The target is a YCII-related domain-containing protein from Actinomycetes.

Target sequence: MSHFAVELVYGPDRARLEEVRPAHREYAKRLAEEGVLLAGGPWADDSGAMLVYSATDVDELRGVLDADPYTPAGVIEKVTIREWTPRTGQWL

Starting nanobody, numbered sequentially along the chain: QVQLAESGGGLVQAGGSLRLSCAASGRGAESLREGWFRQAPGKERDFVAGIFVSGGQTYYADSVKGRFTITRDNYKNTLYLQMDSLKPEDTAVYYCKGDFRDSSTGRYFSVWGQGTLVTVSS

Computed backbone of the complex, before any changes:
């Protein structure tokens, strides 16, 4: 089982983003409860988000991201994925 | 603790269909996420499809979207993969995988099945 650091950059449609955000937050909450999402939240300026996921590989992770309500809503401009080794942290 | 067993593999013509099953046995663990992976000869193991058990949300590799459907029968603890419009490049050993949480310790762990061979002839 691998871990991945994900950065999201939100697109320009702020109204659509706010409309879909409750559904996205429910998805994220469910993933956190299931041990799939270790941490996640938007940047302070709300320009995007940082999240840490657990998945078998990057291809499984892309499937998980594609199922996020934000993705089919078209509100994510860019996704950056880096494999990450959690070593130290109060949240670990 | 938990064991997974695939079935339903075989030889099929291109354009055909096949349904794989994965039966879970054992107790003392909660299934959280289940999925299908495949490994063609000489290739790395590839993700195919996944499902979150609690909410039933599914997710797929791009290469199989629209052709494959993952489902789960929660009553029978059985995972399925319906494979339609099969192509020779789908030829692989297909593995099911489950991600579980141990009921007594709360620890997360994964289990793999032994695999079932699917051969798609042209």
């Amino acid at each position: 089982m691998s871990h991945f650091a994900v950065e999201l950059v939100y697109g320009p449609d702020r109204a659509r983003l706010e409309e879909v955000r409750p559904a996205h937050r429910e998805y994220a909450k469910r993933l956190a409860e299931e041990g799939v999402l270790l941490a996640g939240g938007p940047w302070a300026d709300d320009s995007g988000a940082m999240l840490v996921y657990s998945a078998t590989d990057v291809d499984e992770l892309r499937g998980v991201l594609d199922a996020d309500p934000y993705t089919p809503a078209g509100v994510i401009e860019k996704v950056t994925i880096r494999e990450w080794t959690p070593r130290t942290g109060q949240w670990l | 603790q938990v064991q997974l067993a695939e079935s339903g593999g075989g030889l099929v013509q291109a354009g055909g269909s096949l349904r794989l099953s994965c039966a879970a046995s054992g107790r003392g663990a909660e299934s959280l996420r289940e999925g299908w992976f495949r490994q063609a000869p000489g290739k790395e193991r590839d993700f195919v499809a996944g499902i979150f058990v609690s909410g039933g949300q599914t997710y797929y590799a791009d290469s199989v979207k629209g052709r494959f459907t993952i489902t789960r029968d929660n009553y029978k603890n059985t995972l399925y993969l319906q494979m339609d419009s099969l192509k020779p490049e789908d030829t692989a050993v297909y593995y099911c995988k489950g991600d579980f949480r141990d009921s007594s310790t709360g620890r997360y762990f994964s289990v793999w099945g032994q695999g079932t061979l699917v051969t798609v002839s042209s």

Every structure and binding effect described here is computed by a structure prediction model, not measured.

## Candidate 1

With p.Gly55Asp, p.Tyr59Gly, p.Tyr108Phe and p.Ser110Gly, the nanobody is expected to be a weaker binder. No reliable pose emerges, so only the old contacts offer clues. Binder Tyr59 hydrogen-bonds to target Glu60 and lies along that helix against Gly63 and Val64. Glycine can do neither, which is a plausible cost.

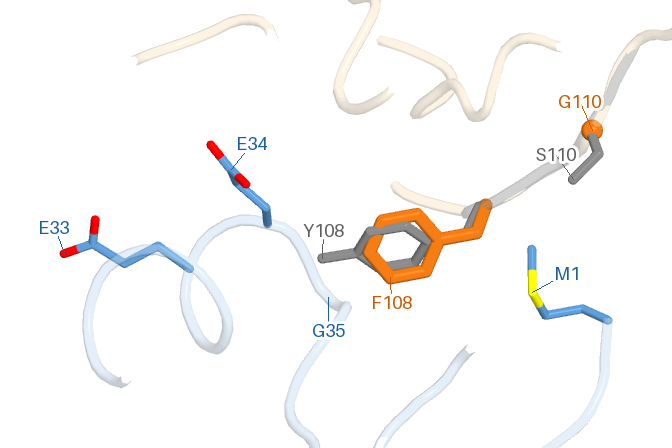
Substitutions p.Tyr108Phe and p.Ser110Gly are overlaid on the earlier pose near target Met1 and Gly35, with old side chains gray, new ones orange and target residues blue. The close-ups each come from a single predicted structure, whose polar contacts are dashed; the text follows the consensus of the predictions, so the two can differ.

## Candidate 2

The modelled interaction gets weaker with p.Arg33Ile, p.Phe52Asp, p.Tyr59Arg and p.Tyr108Trp, and the placement is uncertain. In the starting design, Phe52 of CDR2 covers a largely hydrophobic target patch of Tyr27, Leu31, Val36 and Val64, bordered by Glu34. Aspartate would probably bury a charge beside another acid, though the other substitutions may contribute.

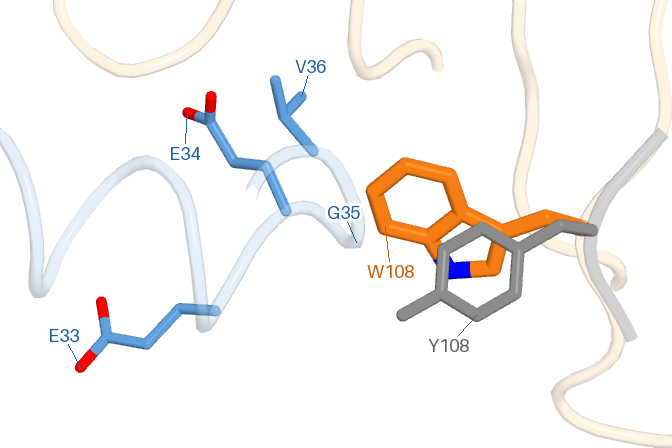
Substitution p.Tyr108Trp is overlaid on the earlier pose near target Glu34, Gly35 and Val36.

## Candidate 3

Pairing p.Leu32Asn with p.Tyr59Arg is expected to give a weaker binder, again without a dependable pose. Binder Leu32 normally rests against target Glu34. Arginine at binder position 59 could complement target Glu60, but may be a poor replacement for a flat ring against the helix. The starting sequence remains the working design.

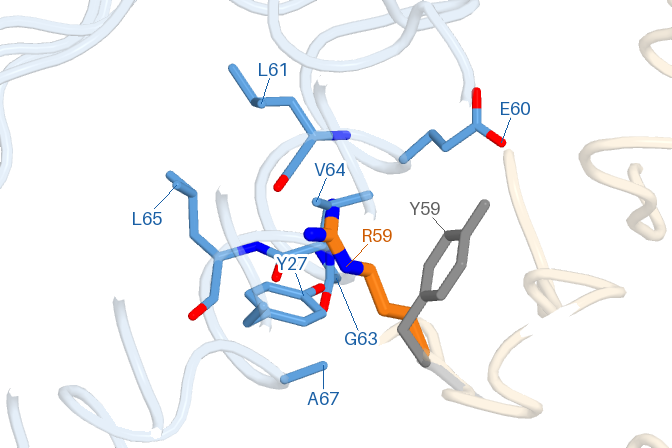
Substitution p.Tyr59Arg is overlaid on the earlier pose beside target Glu60, Gly63 and Val64.

## Candidate 4

Two CDR2 substitutions, p.Gly55Ser and p.Gln57Thr, make the modelled interaction stronger. Ser55 settles against target Arg30, which glycine only grazed, while the shorter Thr57 gives up glutamine's packing on target Ala67 for light contact with it and Tyr27. The added serine side chain may explain the gain. Both substitutions enter the working design.

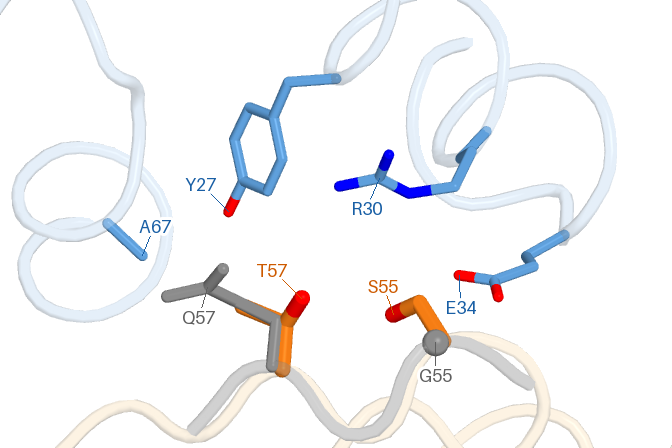
Substitutions p.Gln57Thr and p.Gly55Ser appear with target Tyr27, Arg30, Glu34 and Ala67.

## Candidate 5

A much weaker binder is expected from p.Ser54Lys with p.Ser110Asp. The two binder serines only brush target Glu34 and Met1, respectively, and the variant cannot be placed reliably. Such slight contacts do not explain so large a loss.

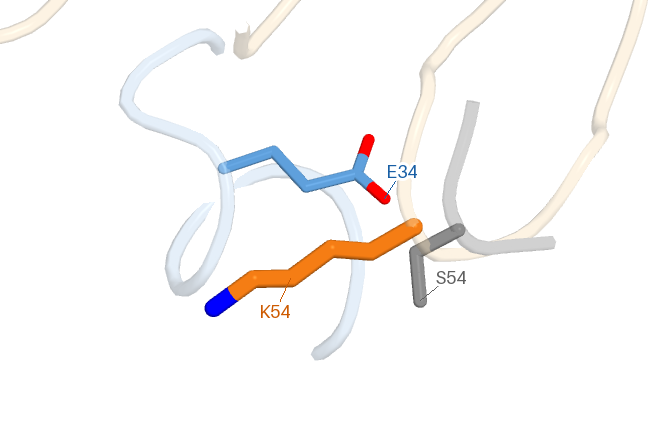
Substitution p.Ser54Lys is shown beside target Glu34.

## Candidate 6

When p.Ser54Lys comes with p.Thr57Ile, the modelled interaction gets stronger. Binder Lys54 lies against target Glu34, and Ile57 against target Tyr27 and Arg30, whose ring and aliphatic stem plausibly suit a hydrophobic neighbour. The backbone of binder Ser55 gains a hydrogen bond to target Glu34, while binder Tyr108 leaves target Gly35. Both substitutions are kept.

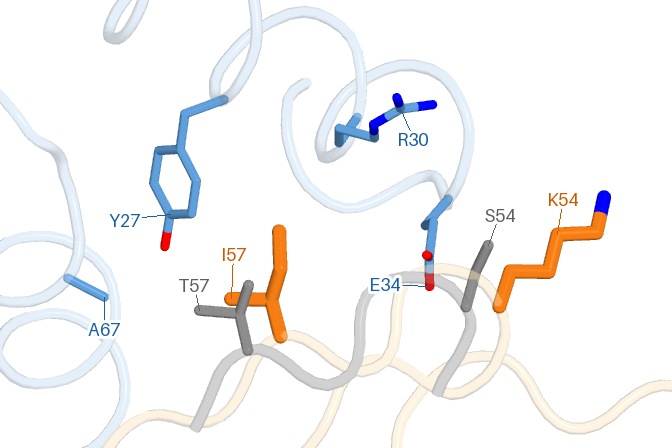
Substitutions p.Thr57Ile and p.Ser54Lys appear with target Tyr27, Arg30 and Glu34.

## Candidate 7

The candidate carrying p.Arg33Tyr and p.Val53Ser is expected to be a much weaker binder, and its pose is unresolved. In the working design, Arg33 of CDR1 rests on target Val36 and hydrogen-bonds to the target strand at Ser54. Binder Val53 bonds to target Glu34 through its backbone, which serine retains, so losing arginine seems the likelier cause.

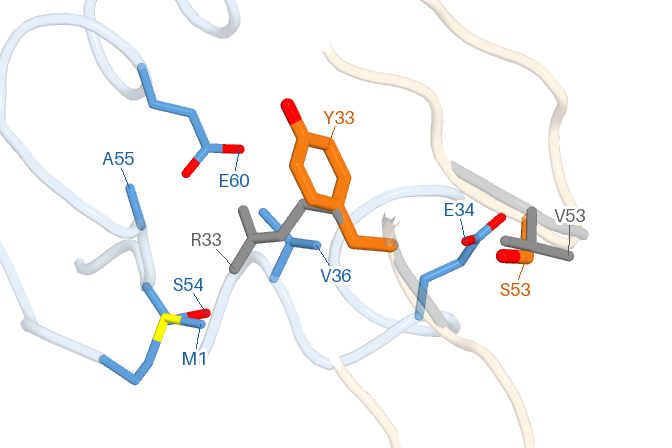
Substitutions p.Arg33Tyr and p.Val53Ser are overlaid on the earlier pose near target Glu34, Val36 and Ser54.

## Candidate 8

Together, p.Phe52Leu and p.Ser110Asp strengthen the modelled interaction and join the working design. Binder Leu52 keeps target Leu31, Glu34 and Val36 but no longer reaches Val64, and Asp110 skims target Met1 as serine did. The contacts offer no clear reason for the gain. The binder now carries both substitutions from candidate 5, so their effect appears to depend on context.

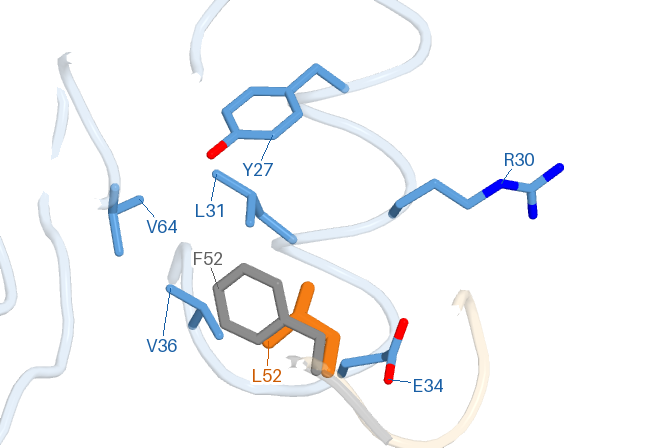
Substitution p.Phe52Leu is shown among target Leu31, Glu34, Val36 and Val64.

## Candidate 9

With p.Ile57Thr and p.Asp99Val, the modelled interaction gets much weaker. Binder Thr57 still meets target Tyr27 but exchanges packing on Arg30 for a hydrogen bond. In CDR3, Val99 contacts target Met1 as aspartate did. Less hydrophobic cover at 57 or lost polarity at 99 could be responsible.

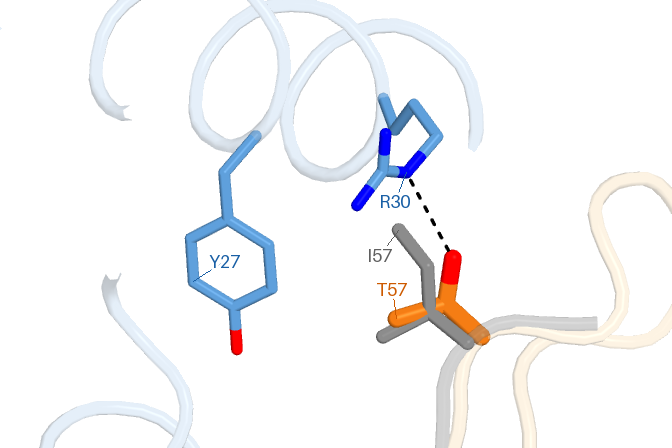
Substitution p.Ile57Thr is shown with target Tyr27 and Arg30.

## Candidate 10

Combining p.Ser55Asn, p.Tyr59Gly, p.Lys97Glu and p.Asp110Glu is expected to give a far weaker binder. The nanobody adopts a different pose, with no stable contact from positions 55 and 59. Binder Lys97 had hydrogen-bonded to target Thr56, whereas Glu97 sits near the like charge of target Glu18. A new salt bridge from binder Glu110 to target Arg25 apparently cannot compensate.

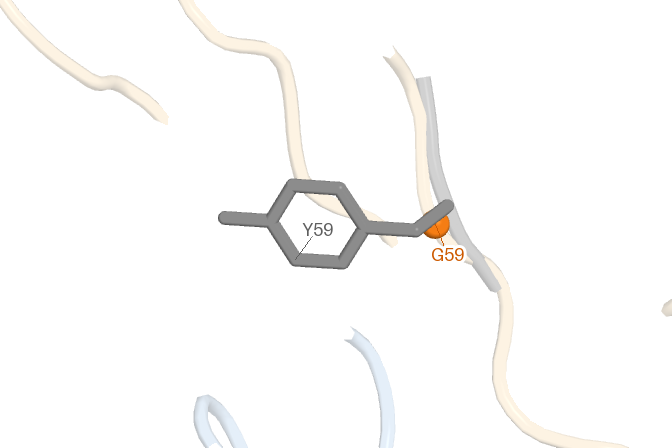
Substitution p.Tyr59Gly is shown with the old binder laid onto the new pose and no target residue near enough to draw.

## Candidate 11

The modelled interaction becomes much weaker with p.Leu32Asn, p.Leu52Lys, p.Ser55Asn and p.Lys97Ser, leaving no trustworthy pose. Binder Lys52 would bring a charge to target Leu31 and Val36, Asn55 might disturb serine's hydrogen bonds to target Glu34, and Ser97 is probably too short to reach target Thr56. These effects cannot be separated.

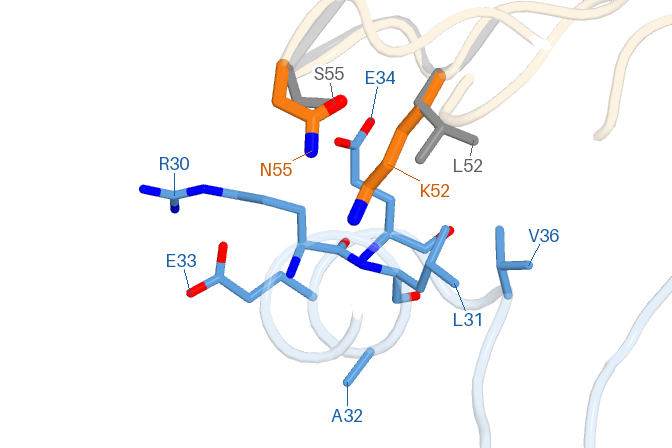
Substitutions p.Leu52Lys and p.Ser55Asn are overlaid on the earlier pose near target Arg30, Leu31, Glu34 and Val36.

## Candidate 12

A far weaker binder is expected with p.Arg33Ser and p.Ile57Leu, and the docking is uncertain. Serine lacks arginine's reach toward target Ser54. Leucine keeps binder position 57 hydrophobic, though its different branching may fit target Tyr27 and Arg30 less well.

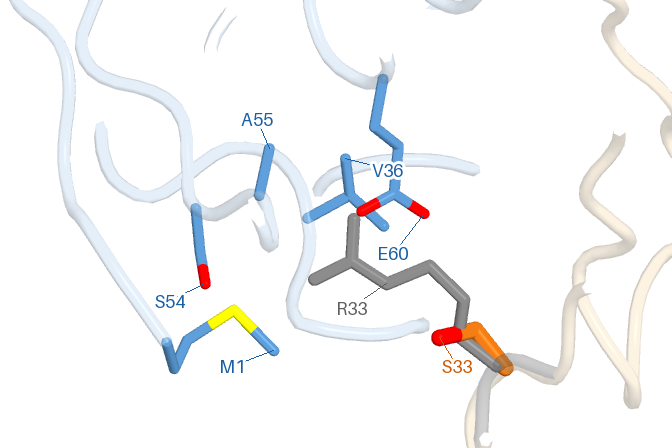
Substitution p.Arg33Ser is overlaid on the earlier pose near target Val36, Ser54 and Glu60.

## Candidate 13

Introducing p.Val53Trp and p.Tyr59Leu makes the modelled interaction much weaker, with no convincing pose. Tryptophan might crowd the CDR2 backbone where it bonds to target Glu34, and leucine has no hydroxyl to offer target Glu60.

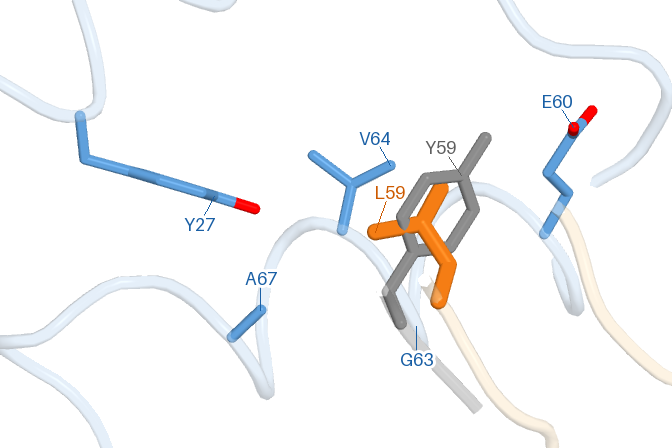
Substitution p.Tyr59Leu is shown with target Glu60, Gly63 and Val64.

## Candidate 14

With p.Arg33Gln and p.Ile57Gln, the nanobody is expected to be a much weaker binder and has no settled position. Glutamine can donate hydrogen bonds, but lacks the length and charge of binder Arg33. At 57 it restores the starting residue, presumably giving up isoleucine's fit against target Tyr27 and Arg30.

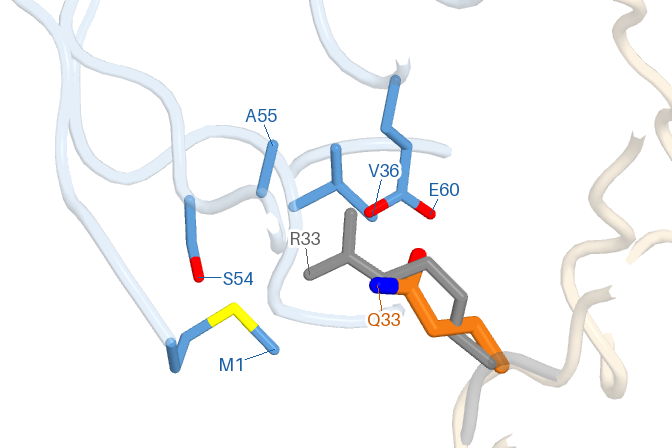
Substitution p.Arg33Gln is overlaid on the earlier pose near target Val36, Ser54 and Glu60.

## Candidate 15

The pair p.Tyr59Ile and p.Asp110Gly leaves the modelled interaction far weaker. Binder Ile59 still covers target Gly63 and Val64 but loses both the hydrogen bond and the packing with Glu60, suggesting that hydrophobic contact alone is insufficient here. Gly110 loses a marginal contact with target Met1. Elsewhere, binder Leu32 gains packing on target Glu34, but binder Arg33 loses a hydrogen bond to target Ser54, and binder Asp99 comes near the like-charged target Glu60.

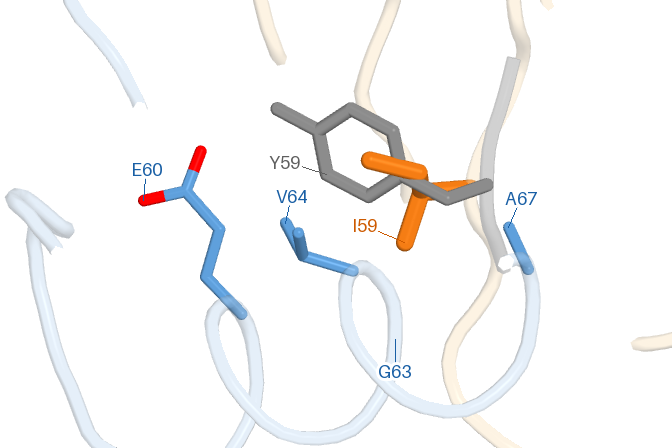
Substitution p.Tyr59Ile is shown with target Glu60, Gly63, Val64 and Ala67.

## Candidate 16

A weaker binder is expected from p.Glu34Met, p.Leu52Phe, p.Asp99Asn and p.Tyr108Pro. Binder positions 34 and 108 make no lasting contact before or after, and Asn99 stays against target Met1, which also gains contacts from binder Arg33 and Asp110. Phe52 recovers target Val64. However, hydrogen bonds from binder Arg33 to target Ser54 and from binder Val53 to target Glu34 are lost, which may outweigh the gains.

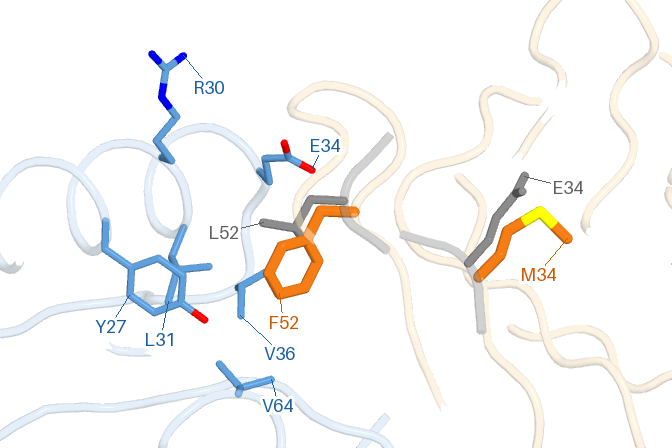
Binder substitutions p.Leu52Phe and p.Glu34Met appear with target Leu31, Glu34, Val36 and Val64.

## Candidate 17

The modelled interaction gets much weaker with p.Arg33His, p.Leu52Ile, p.Thr58Asp and p.Lys97Met, and no pose is reliable. Histidine probably falls short of target Ser54, and methionine cannot reproduce lysine's hydrogen bond to target Thr56. Altered branching at binder position 52, or a new charge at 58 near target Ala67, may add to the loss.

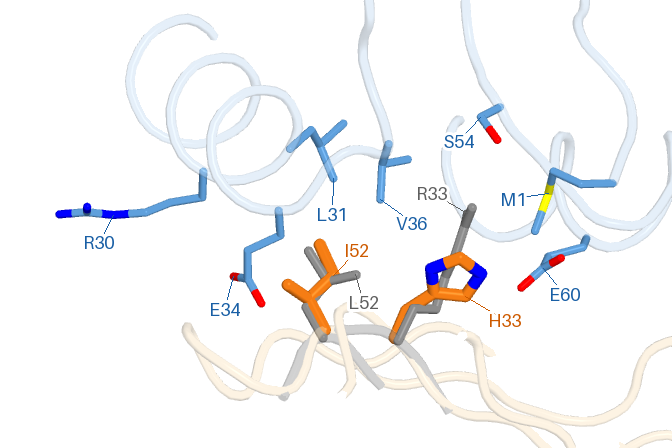
Substitutions p.Arg33His and p.Leu52Ile are overlaid on the earlier pose near target Leu31, Val36 and Ser54.

## Candidate 18

With p.Leu32His, p.Asp99Tyr, p.Arg101Tyr and p.Tyr108Pro, the nanobody is expected to be a stronger binder, and all four are kept. Binder Tyr99 retains contact with target Met1 and adds hydrogen bonds to Thr56 and Glu60. Binder Arg33 forms a salt bridge with target Glu60 while keeping only its bond to the backbone of Ser54, and binder Lys97 loses its packing on target Thr56.

Binder His32 and Tyr101 merely graze target Glu34 and Gly35, respectively, and Pro108 makes no stable contact. Replacing an acid near target Glu60 with a hydrogen-bond donor is the likeliest explanation, although no variant isolates it.

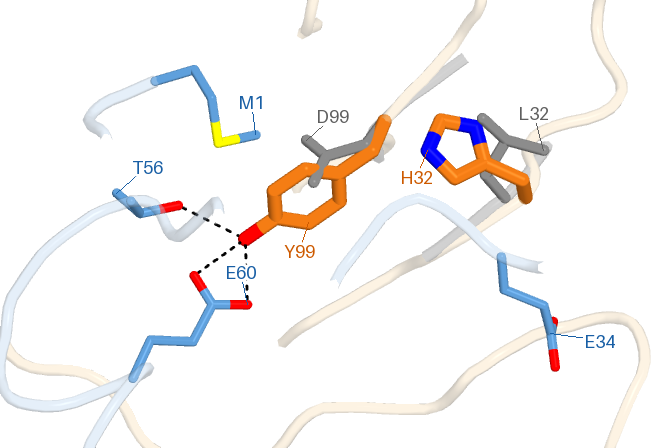
Substitutions p.Asp99Tyr and p.Leu32His appear with target Met1, Glu34, Thr56 and Glu60.

## The resulting design

Candidate 18 is the best overall and is expected to be a much stronger binder than the start. It accumulates p.Leu32His, p.Phe52Leu, p.Ser54Lys, p.Gly55Ser, p.Gln57Ile, p.Asp99Tyr, p.Arg101Tyr, p.Tyr108Pro and p.Ser110Asp.

Final sequence: QVQLAESGGGLVQAGGSLRLSCAASGRGAESHREGWFRQAPGKERDFVAGILVKSGITYYADSVKGRFTITRDNYKNTLYLQMDSLKPEDTAVYYCKGYFYDSSTGRPFDVWGQGTLVTVSS

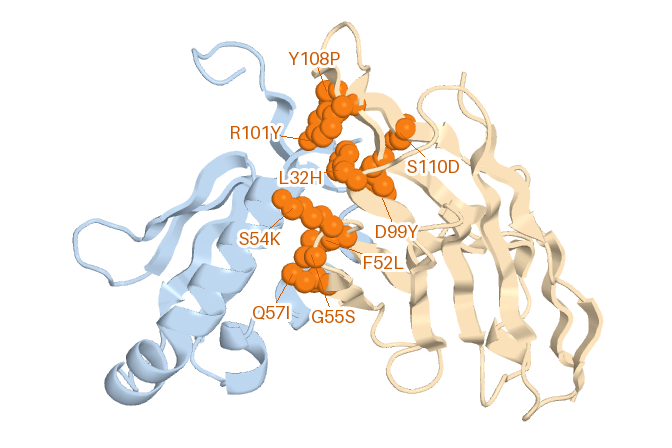
The whole final complex shows the target in pale blue and the binder in pale orange, with side chains that differ from the start as orange spheres.

## What the predictions favor

Because substitutions always come in groups, preferences at single positions are inferences. The most consistent are for binder Arg33 and Tyr59, since every candidate replacing either is predicted to be weaker. Position 33 seems to need a long, positive donor that reaches target Ser54 and Glu60, and position 59 a ring that lies on the helix while bonding to Glu60.

In CDR2, the predictions favor a hydrophobic residue such as Leu52 against target Leu31 and Val36, Ile57 against target Tyr27 and Arg30, and a small polar Ser55, with the backbone of residues 53 to 55 bonding to target Glu34. In CDR3, they favor the donors Lys97 and Tyr99 around target Thr56. The unchanged framework supports these loops, with Phe37 and Trp112 on target Thr56, Phe47 on target Asp59 and Glu60, and Lys65 paired with target Asp66.

The predictions argue against a charge at binder position 52, a purely aliphatic residue at 59, the loss of Arg33 or Lys97, and extra packing that comes at the expense of hydrogen bonds to target Glu34 or Glu60.